Engineer: A tryptophan sits on one strand of this site, with a phenylalanine on another and acidic loops nearby. The target is a C-type lysozyme inhibitor domain-containing protein from Enterobacterales, possibly just one domain of it.

Target sequence: MKKAIIATLAGFTLAGCSQFSHQTESPTEELHYQCGTLPLTITLDKPAQQVSMVLDGEQLKLKQIESASGTQYSDGHYTFWSKGNQAFVQRGENVIIDDCVQK

The binder is a nanobody, numbered sequentially along its chain.

Starting sequence: QVQLQESGGGLVQAGGSLRLSCAKSGRTSGILVMGWFRQAPGKEREFVAAIYQYIPDTNYADSVKGRFTILRDKGMNTAYLQMNSLEPEDTAVYYCAADRTLDIGRSAYIFWGQGTQVTVSS

Co-folded model of the target and the binder:
């Protein structure tokens, strides 16, 4: 009678449960700047090395590029420069938003 | 095309003061940093100070901290170097430089003035 137990059925129980752990990440962060009288909000995506902003009703996505000092993000036309809690924005060579301080 | 013009050099007694000026002209909107360097006879050109044009930040060489102040006048396209408590070892040709990046390292500066002599006598 006890041979039919085939406790093998109970043995399937437990290895599978631990494999269900799941990790999710939300890697984006909003940074809020005040640039004189102009508020500027950017979305920072560190894993993608990208910032996003809305400028004149246009959504901009700027990729990080190599910089020896500070951090710069560009799409070849707009550039967001940051250093510490300070920033500015260029369009081409022209600085169009300056004196930004993170709130 | 950016031109840099220094002025304000001269002879001064130890403990005295001078103010150097550097005016930039031409296509200046893309200049992000202005700096001062100096070169004594037989020495390499060394960093003195830098000022960022579009954020309120400055940098100084350790040898001049507390004695020299770099300033800018955004409306005049001019950087200044106020030099106080001058010592004979401050004797050098002082060069203005300008840069289109935020890098303040010597190799980043692509525009240079002709230099102005500062001589500090004992």
């Amino acid at each position: 009678m006890k041979k039919a137990i085939i406790a093998t059925l109970a043995g399937f129980t437990l290895a599978g449960c631990s494999q269900f752990s799941h990790q999710t990440e939300s890697p984006t962060e909003e940074l809020h700047y005040q640039c004189g009288t102009l508020p500027l909000t950017i979305t920072l995506d560190k894993p993608a090395q990208q910032v996003s902003m809305v400028l004149d009703g246009e959504q901009l996505k700027l990729k990080q590029i190599e910089s020896a000092s500070g951090t710069q993000y560009s799409d070849g036309h707009y550039t967001f420069w940051s250093k510490g809690n300070q920033a500015f924005v260029q369009r081409g060579e022209n600085v169009i938003i300056d004196d930004c301080v993170q709130k | 095309q950016v031109q840099l013009q220094e002025s304000g050099g001269g002879l001064v007694q130890a403990g005295g003061s001078l103010r150097l000026s550097c005016a930039k002209s031409g296509r200046t909107s893309g200049i992000l940093v202005m700096g001062w360097f100096r070169q004594a006879p037989g020495k390499e050109r060394e960093f003195v100070a830098a000022i960022y044009q579009y954020i309120p930040d400055t940098n100084y060489a350790d040898s001049v901290k507390g004695r020299f102040t770099i300033l800018r006048d955004k409306g005049m396209n001019t950087a200044y170097l106020q030099m106080n408590s001058l010592e004979p070892e401050d004797t050098a040709v002082y060069y203005c430089a300008a840069d289109r990046t935020l890098d303040i390292g010597r190799s980043a500066y692509i525009f240079w003035g002709q230099g102005t002599q500062v001589t500090v006598s004992s």

Analyst: All the structures and binding outcomes here are computed, with no affinity measurements behind them. The nanobody's three binding loops, CDR1, CDR2 and CDR3, all reach the site, which includes the target's Trp81 and Phe88.

Engineer: Does the first mutation, arginine 27 to aspartate in CDR1, strengthen or weaken the complex?

Analyst: It is predicted to weaken it, so the start remains the working design. Arg27 forms a salt bridge with the target's Glu93, whereas the variant cannot be placed reliably. Putting an acid opposite an acid probably turns attraction into repulsion.

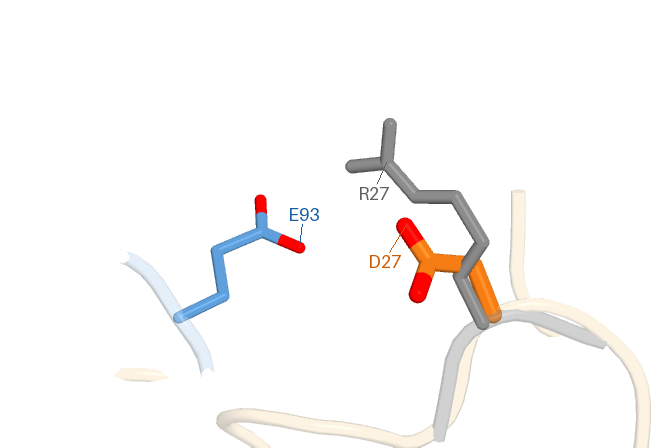
Arginine 27 to aspartate, overlaid on the earlier pose near target Glu93, with the old side chain gray, the new one orange and the target blue. In every panel, a dashed line is a polar contact in that particular model; the description keeps to bonds found in a majority of the models.

Engineer: With proline 56 to arginine, in CDR2, would the nanobody hold the target more tightly or less?

Analyst: Far more tightly, by prediction, and this becomes the working design. Pro56 rests against the target's Gln86. Arg56 makes a backbone hydrogen bond with that residue and a salt bridge with target Asp99. These apparently outweigh the contact lost between the binder's Ile55 and target Ala87.

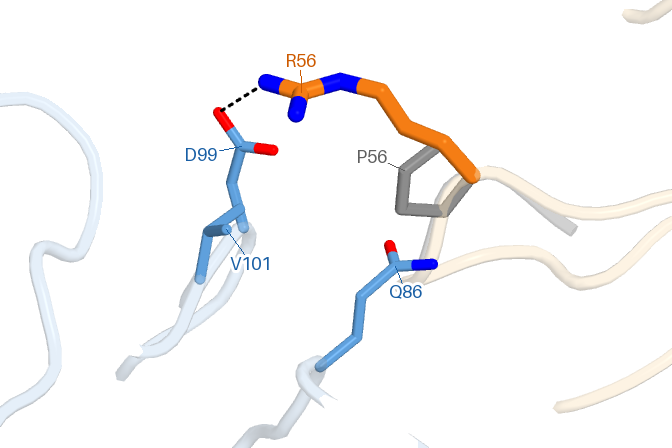
Proline 56 to arginine, with target Gln86, Asp99 and Val101.

Engineer: How does aspartate 103 to isoleucine, in CDR3, rank against the working design?

Analyst: Far below it in predicted binding. Asp103 lies against target Ala68, while isoleucine only grazes Glu66, Ala68 and Gln72. The binder shifts, bringing its Tyr52 and Ile55 onto target Trp81 and pulling its Leu32 off. A hydrophobic side chain may be ill suited to this largely polar edge.

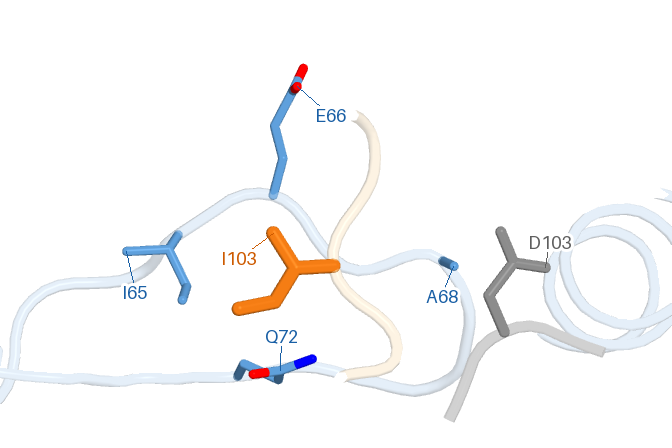
Aspartate 103 to isoleucine, the old binder overlaid on the new pose, with target Ile65, Glu66, Ala68 and Gln72.

Engineer: What does tyrosine 52 to histidine, in CDR2, do to the complex?

Analyst: It weakens it greatly in the model. Tyr52 packs against target Lys83; histidine meets Phe88 instead. The binder's Asp57 gains a salt bridge to Lys83, but Arg56 loses its own, Leu32 leaves target Trp81, and Leu102 loses its backbone hydrogen bond to target Ser69. The larger ring seems to support contacts across all three loops.

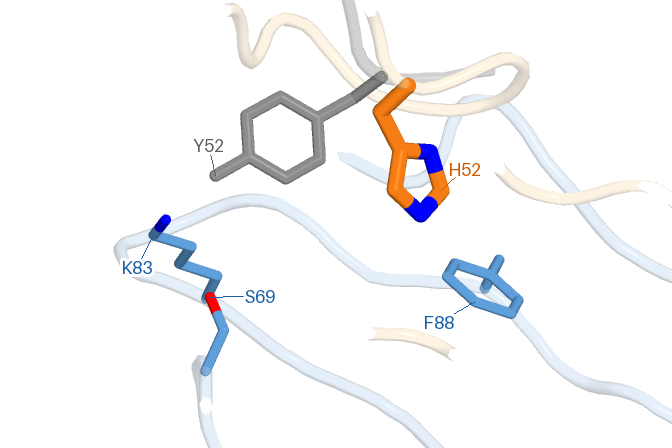
Tyrosine 52 to histidine, with target Ser69, Lys83 and Phe88.

Engineer: Is glycine 30 to glutamate, in CDR1, likely to help or hurt?

Analyst: It is expected to hurt badly. Gly30 makes a backbone-to-backbone hydrogen bond with target Glu93. Glutamate instead presses against Glu93, where the like charges presumably repel. The binder's Arg72 and Lys74 gain salt bridges to target Asp99 and Asp98, but Arg56 loses its bridge.

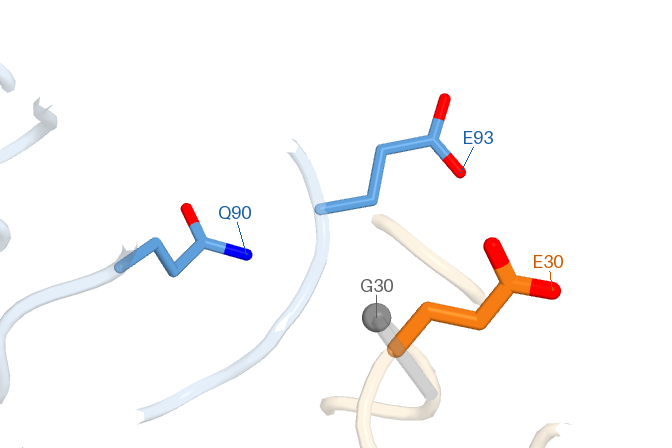
Glycine 30 to glutamate, with target Gln90 and Glu93.

Engineer: Which binds more strongly, the working design or a variant with aspartate 57 to glutamate in CDR2?

Analyst: The variant is predicted to be stronger, and it becomes the working design, keeping Arg56. Asp57 starts out with a salt bridge to target Lys83 but hardly reaches it once Arg56 is present. Glutamate restores the bridge, probably because its extra methylene carries the same charge farther.

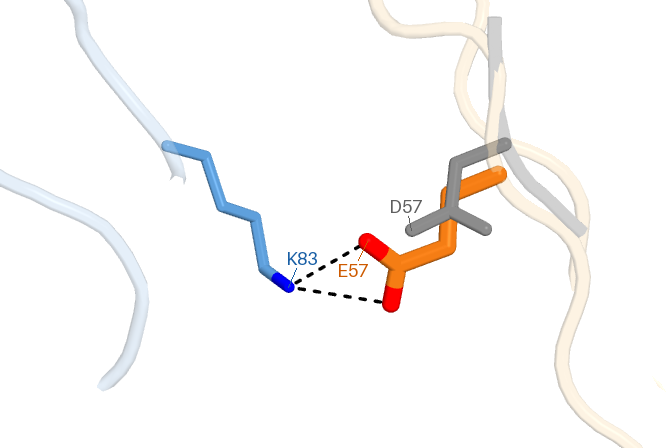
Aspartate 57 to glutamate, with target Lys83.

Engineer: Does serine 29 to alanine, in CDR1, strengthen or weaken the complex?

Analyst: Neither, in the prediction, so serine stays. Its hydrogen bond to target Asn94 gives way to alanine packing against Glu93. Either that bond is worth little or the new contact makes up for it.

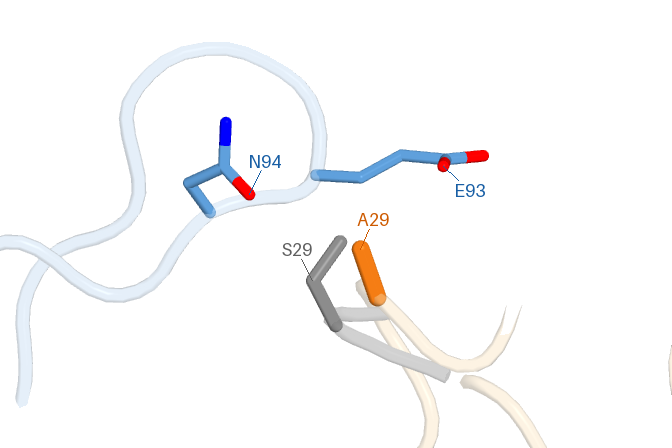
Serine 29 to alanine, with target Glu93 and Asn94.

Engineer: Would isoleucine 55 to leucine, in CDR2, be better or worse?

Analyst: Modelled binding is about the same, and isoleucine is kept. It sits against target Gln86 and Phe88, and leucine extends that to Lys83 and Ala87. Both offer a similar hydrophobic bulk, and touching more residues need not mean holding more tightly.

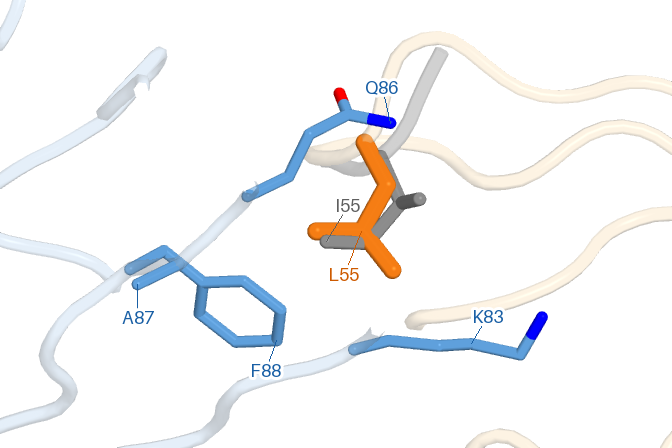
Isoleucine 55 to leucine, with target Lys83, Gln86, Ala87 and Phe88.

Engineer: Where does valine 33 to isoleucine, in CDR1, rank?

Analyst: The working design is predicted to bind far more strongly. Neither side chain touches the target consistently, so direct contacts don't explain it. Elsewhere, the binder's Tyr52 and Ile55 replace Leu32 on target Trp81, and Arg56 loses its salt bridge. The added bulk may disturb how the loops sit together.

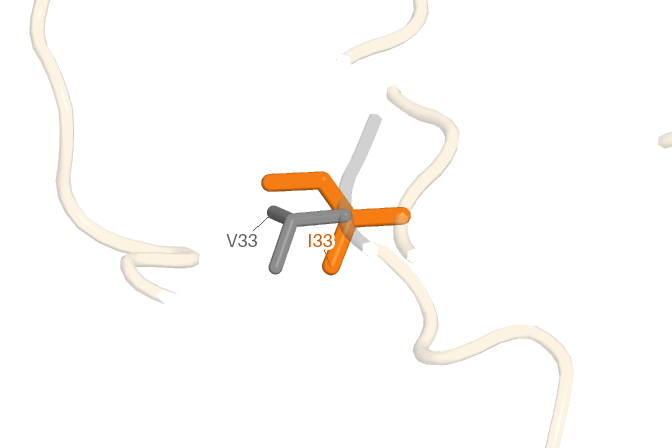
Valine 33 to isoleucine, with no target residue near enough to draw.

Engineer: Does arginine 106 to glutamate, in CDR3, tighten or loosen the complex?

Analyst: It does neither in the model, and arginine stays. Neither residue makes lasting contact with the target, which is probably why even a charge reversal is tolerated.

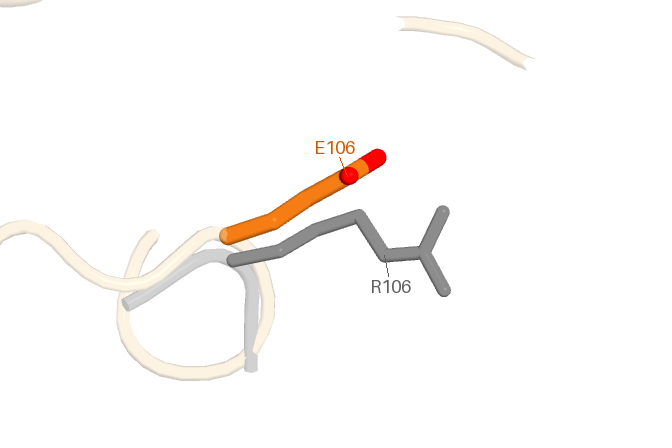
Arginine 106 to glutamate, with no target residue in drawing range.

Engineer: Would leucine 32 to valine, in CDR1, improve or worsen binding?

Analyst: It is expected to make it far worse. Leucine spans target Trp81 and Phe88, while the shorter valine reaches only Phe88. The binder's Arg27 also loses its bridge to target Glu93, and new contacts from CDR2 don't compensate. Covering both rings appears to take leucine's reach.

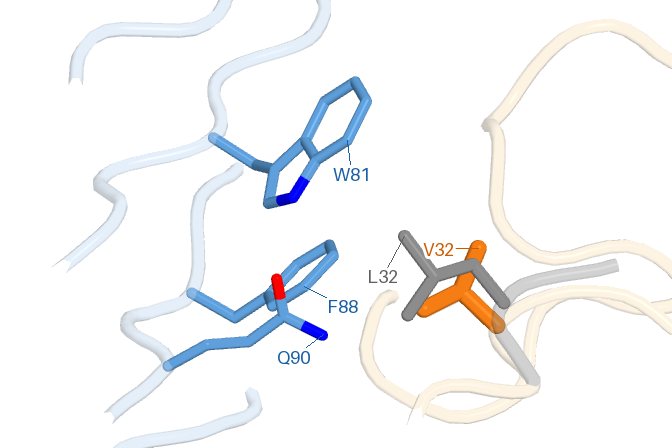
Leucine 32 to valine, with target Trp81, Phe88 and Gln90.

Engineer: How does the trial of leucine 102 to valine, in CDR3, compare with the working design?

Analyst: The working design is computed to be stronger. Leu102 packs against target Ser69, Trp81, Lys83 and Phe88, with a backbone hydrogen bond to Ser69. Valine loses that bond and Lys83, and the binder's Tyr52 replaces Leu32 on Trp81. Valine still touches both rings, which may explain why the penalty is milder than at position 32.

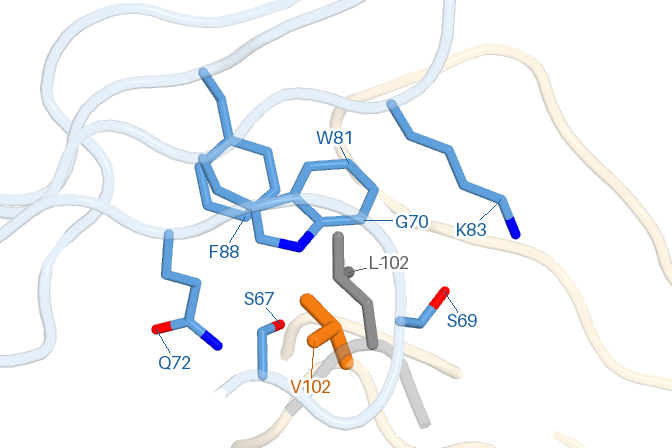
Leucine 102 to valine, with target residues including Ser69, Trp81, Lys83 and Phe88.

Engineer: Does tyrosine 54 to lysine, in CDR2, strengthen or weaken the complex?

Analyst: The prediction is a large weakening. Tyr54 lies against target Phe88, Val95 and Asp98, and with lysine no trustworthy binding pose emerges. A positive charge might seem to suit Asp98, but a flexible chain probably cannot replace the ring's broad surface.

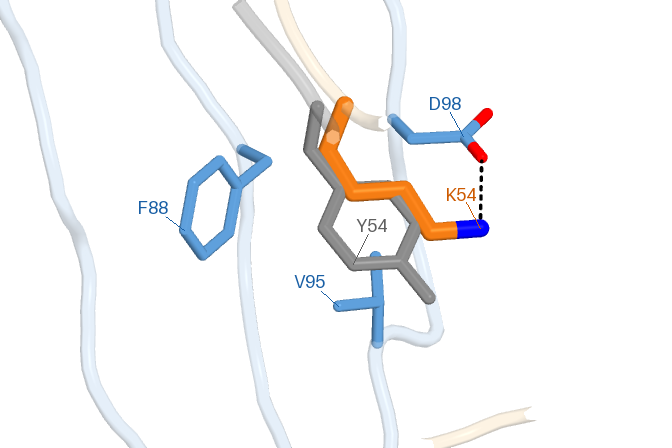
Tyrosine 54 to lysine, with target Phe88, Val95 and Asp98.

Engineer: Would arginine 56 to tyrosine make a better or a worse binder?

Analyst: A far worse one, as modelled. Tyrosine keeps the backbone hydrogen bond to target Gln86 and packs on Asp99 and Val101, but cannot form the salt bridge. Even with extra contacts from the binder's Tyr54 and Ile55 it falls short, suggesting that charge is much of arginine's value here.

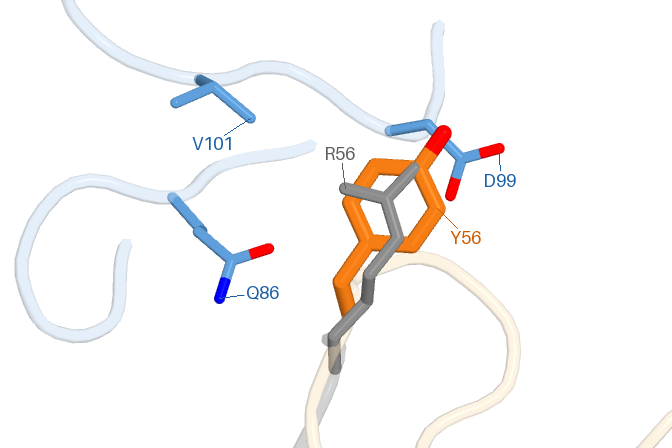
Arginine 56 to tyrosine, with target Gln86, Asp99 and Val101.

Engineer: How does tyrosine 54 to leucine rank?

Analyst: Its predicted binding is far weaker than the working design's. As with lysine, the pose is too uncertain to say what replaces tyrosine's contacts with target Phe88, Val95 and Asp98. Hydrophobicity alone seems insufficient, and the ring's shape, its hydroxyl or both may matter.

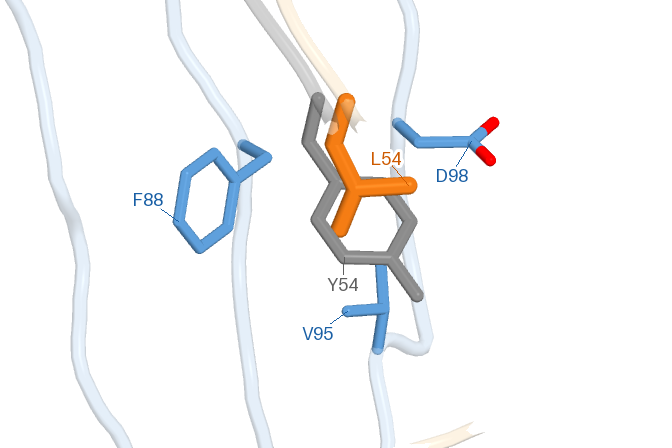
Tyrosine 54 to leucine, with target Phe88, Val95 and Asp98.

Engineer: What is the effect of isoleucine 55 to threonine on the complex?

Analyst: It is computed to weaken it greatly. Isoleucine packs against target Gln86 and Phe88, whereas the threonine variant has no dependable pose. Threonine shares isoleucine's branching but is smaller and polar. Since leucine is tolerated, hydrophobic bulk seems to count for more than exact shape.

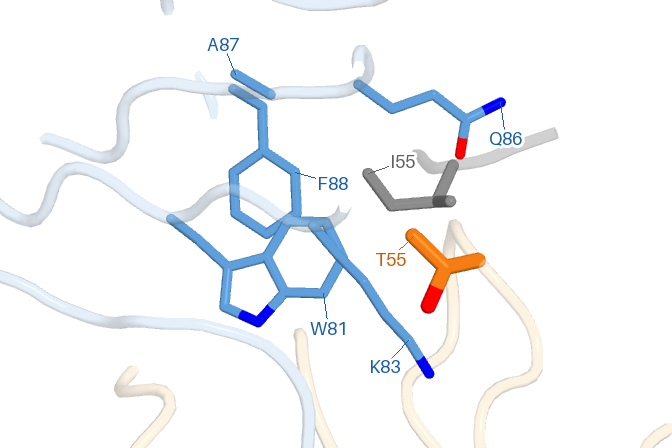
Isoleucine 55 to threonine, with target Trp81, Lys83, Gln86, Ala87 and Phe88.

Engineer: Would arginine 100 to histidine, in CDR3, help or harm binding?

Analyst: Neither, by prediction, so arginine is retained. Its salt bridge with target Glu93 disappears, and histidine only brushes Trp81. The bridge looks dispensable, perhaps because the binder's Arg27 also pairs with Glu93.

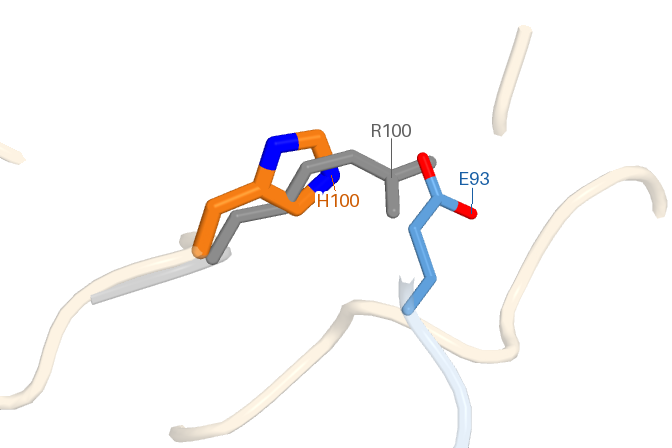
Arginine 100 to histidine, with target Glu93.

Engineer: Which is stronger, the working design or a variant with tyrosine 52 to glutamine?

Analyst: The working design, by a wide predicted margin. Glutamine gives up tyrosine's packing on target Lys83 and scarcely touches Phe88. The binder shifts, Leu32 leaves target Trp81, and both Arg27 and Arg56 lose their salt bridges, despite some new contacts elsewhere. Together with histidine, this suggests that tyrosine's large ring helps hold the pose.

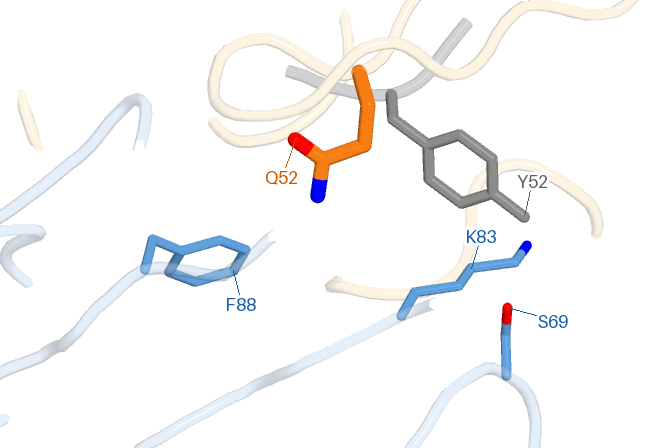
Tyrosine 52 to glutamine, with target Ser69, Lys83 and Phe88.

Engineer: Which design comes out best overall?

Analyst: The one carrying proline 56 to arginine and aspartate 57 to glutamate. Its interface is modelled with confidence, and it is predicted to bind far better than the start.

Final sequence: QVQLQESGGGLVQAGGSLRLSCAKSGRTSGILVMGWFRQAPGKEREFVAAIYQYIRETNYADSVKGRFTILRDKGMNTAYLQMNSLEPEDTAVYYCAADRTLDIGRSAYIFWGQGTQVTVSS

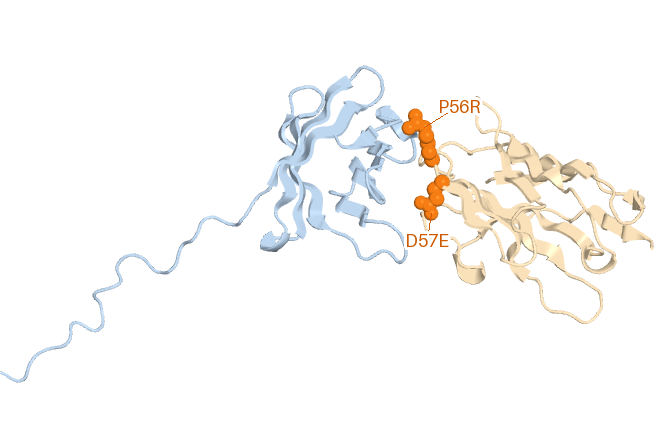
The whole final complex, with the target pale blue, the binder pale orange and the side chains that differ from the start as orange spheres.

Engineer: What does this target want from a binder?

Analyst: The predictions favor a hydrophobic center with matched charges around it. On the binder, Leu32 and Leu102 cover the target's Trp81 and Phe88, and position 55 needs a bulky hydrophobic side chain such as isoleucine or leucine. Tyrosine is preferred at 52, against target Lys83, and at 54, against Phe88, Val95 and Asp98. Around these, the favored charges are arginine at 56 for target Asp99, glutamate at 57 for Lys83, and arginine at 27 for Glu93. Positions 29, 100 and 106 tolerate the substitutions tried.

The predictions argue against acids at 27 or 30, close to target Glu93, and against shortening either leucine or replacing either tyrosine with a smaller or nonaromatic residue. They also disfavor threonine at 55, an uncharged ring at 56, isoleucine at 103, and extra bulk at 33, even though that position makes no steady contact with the target.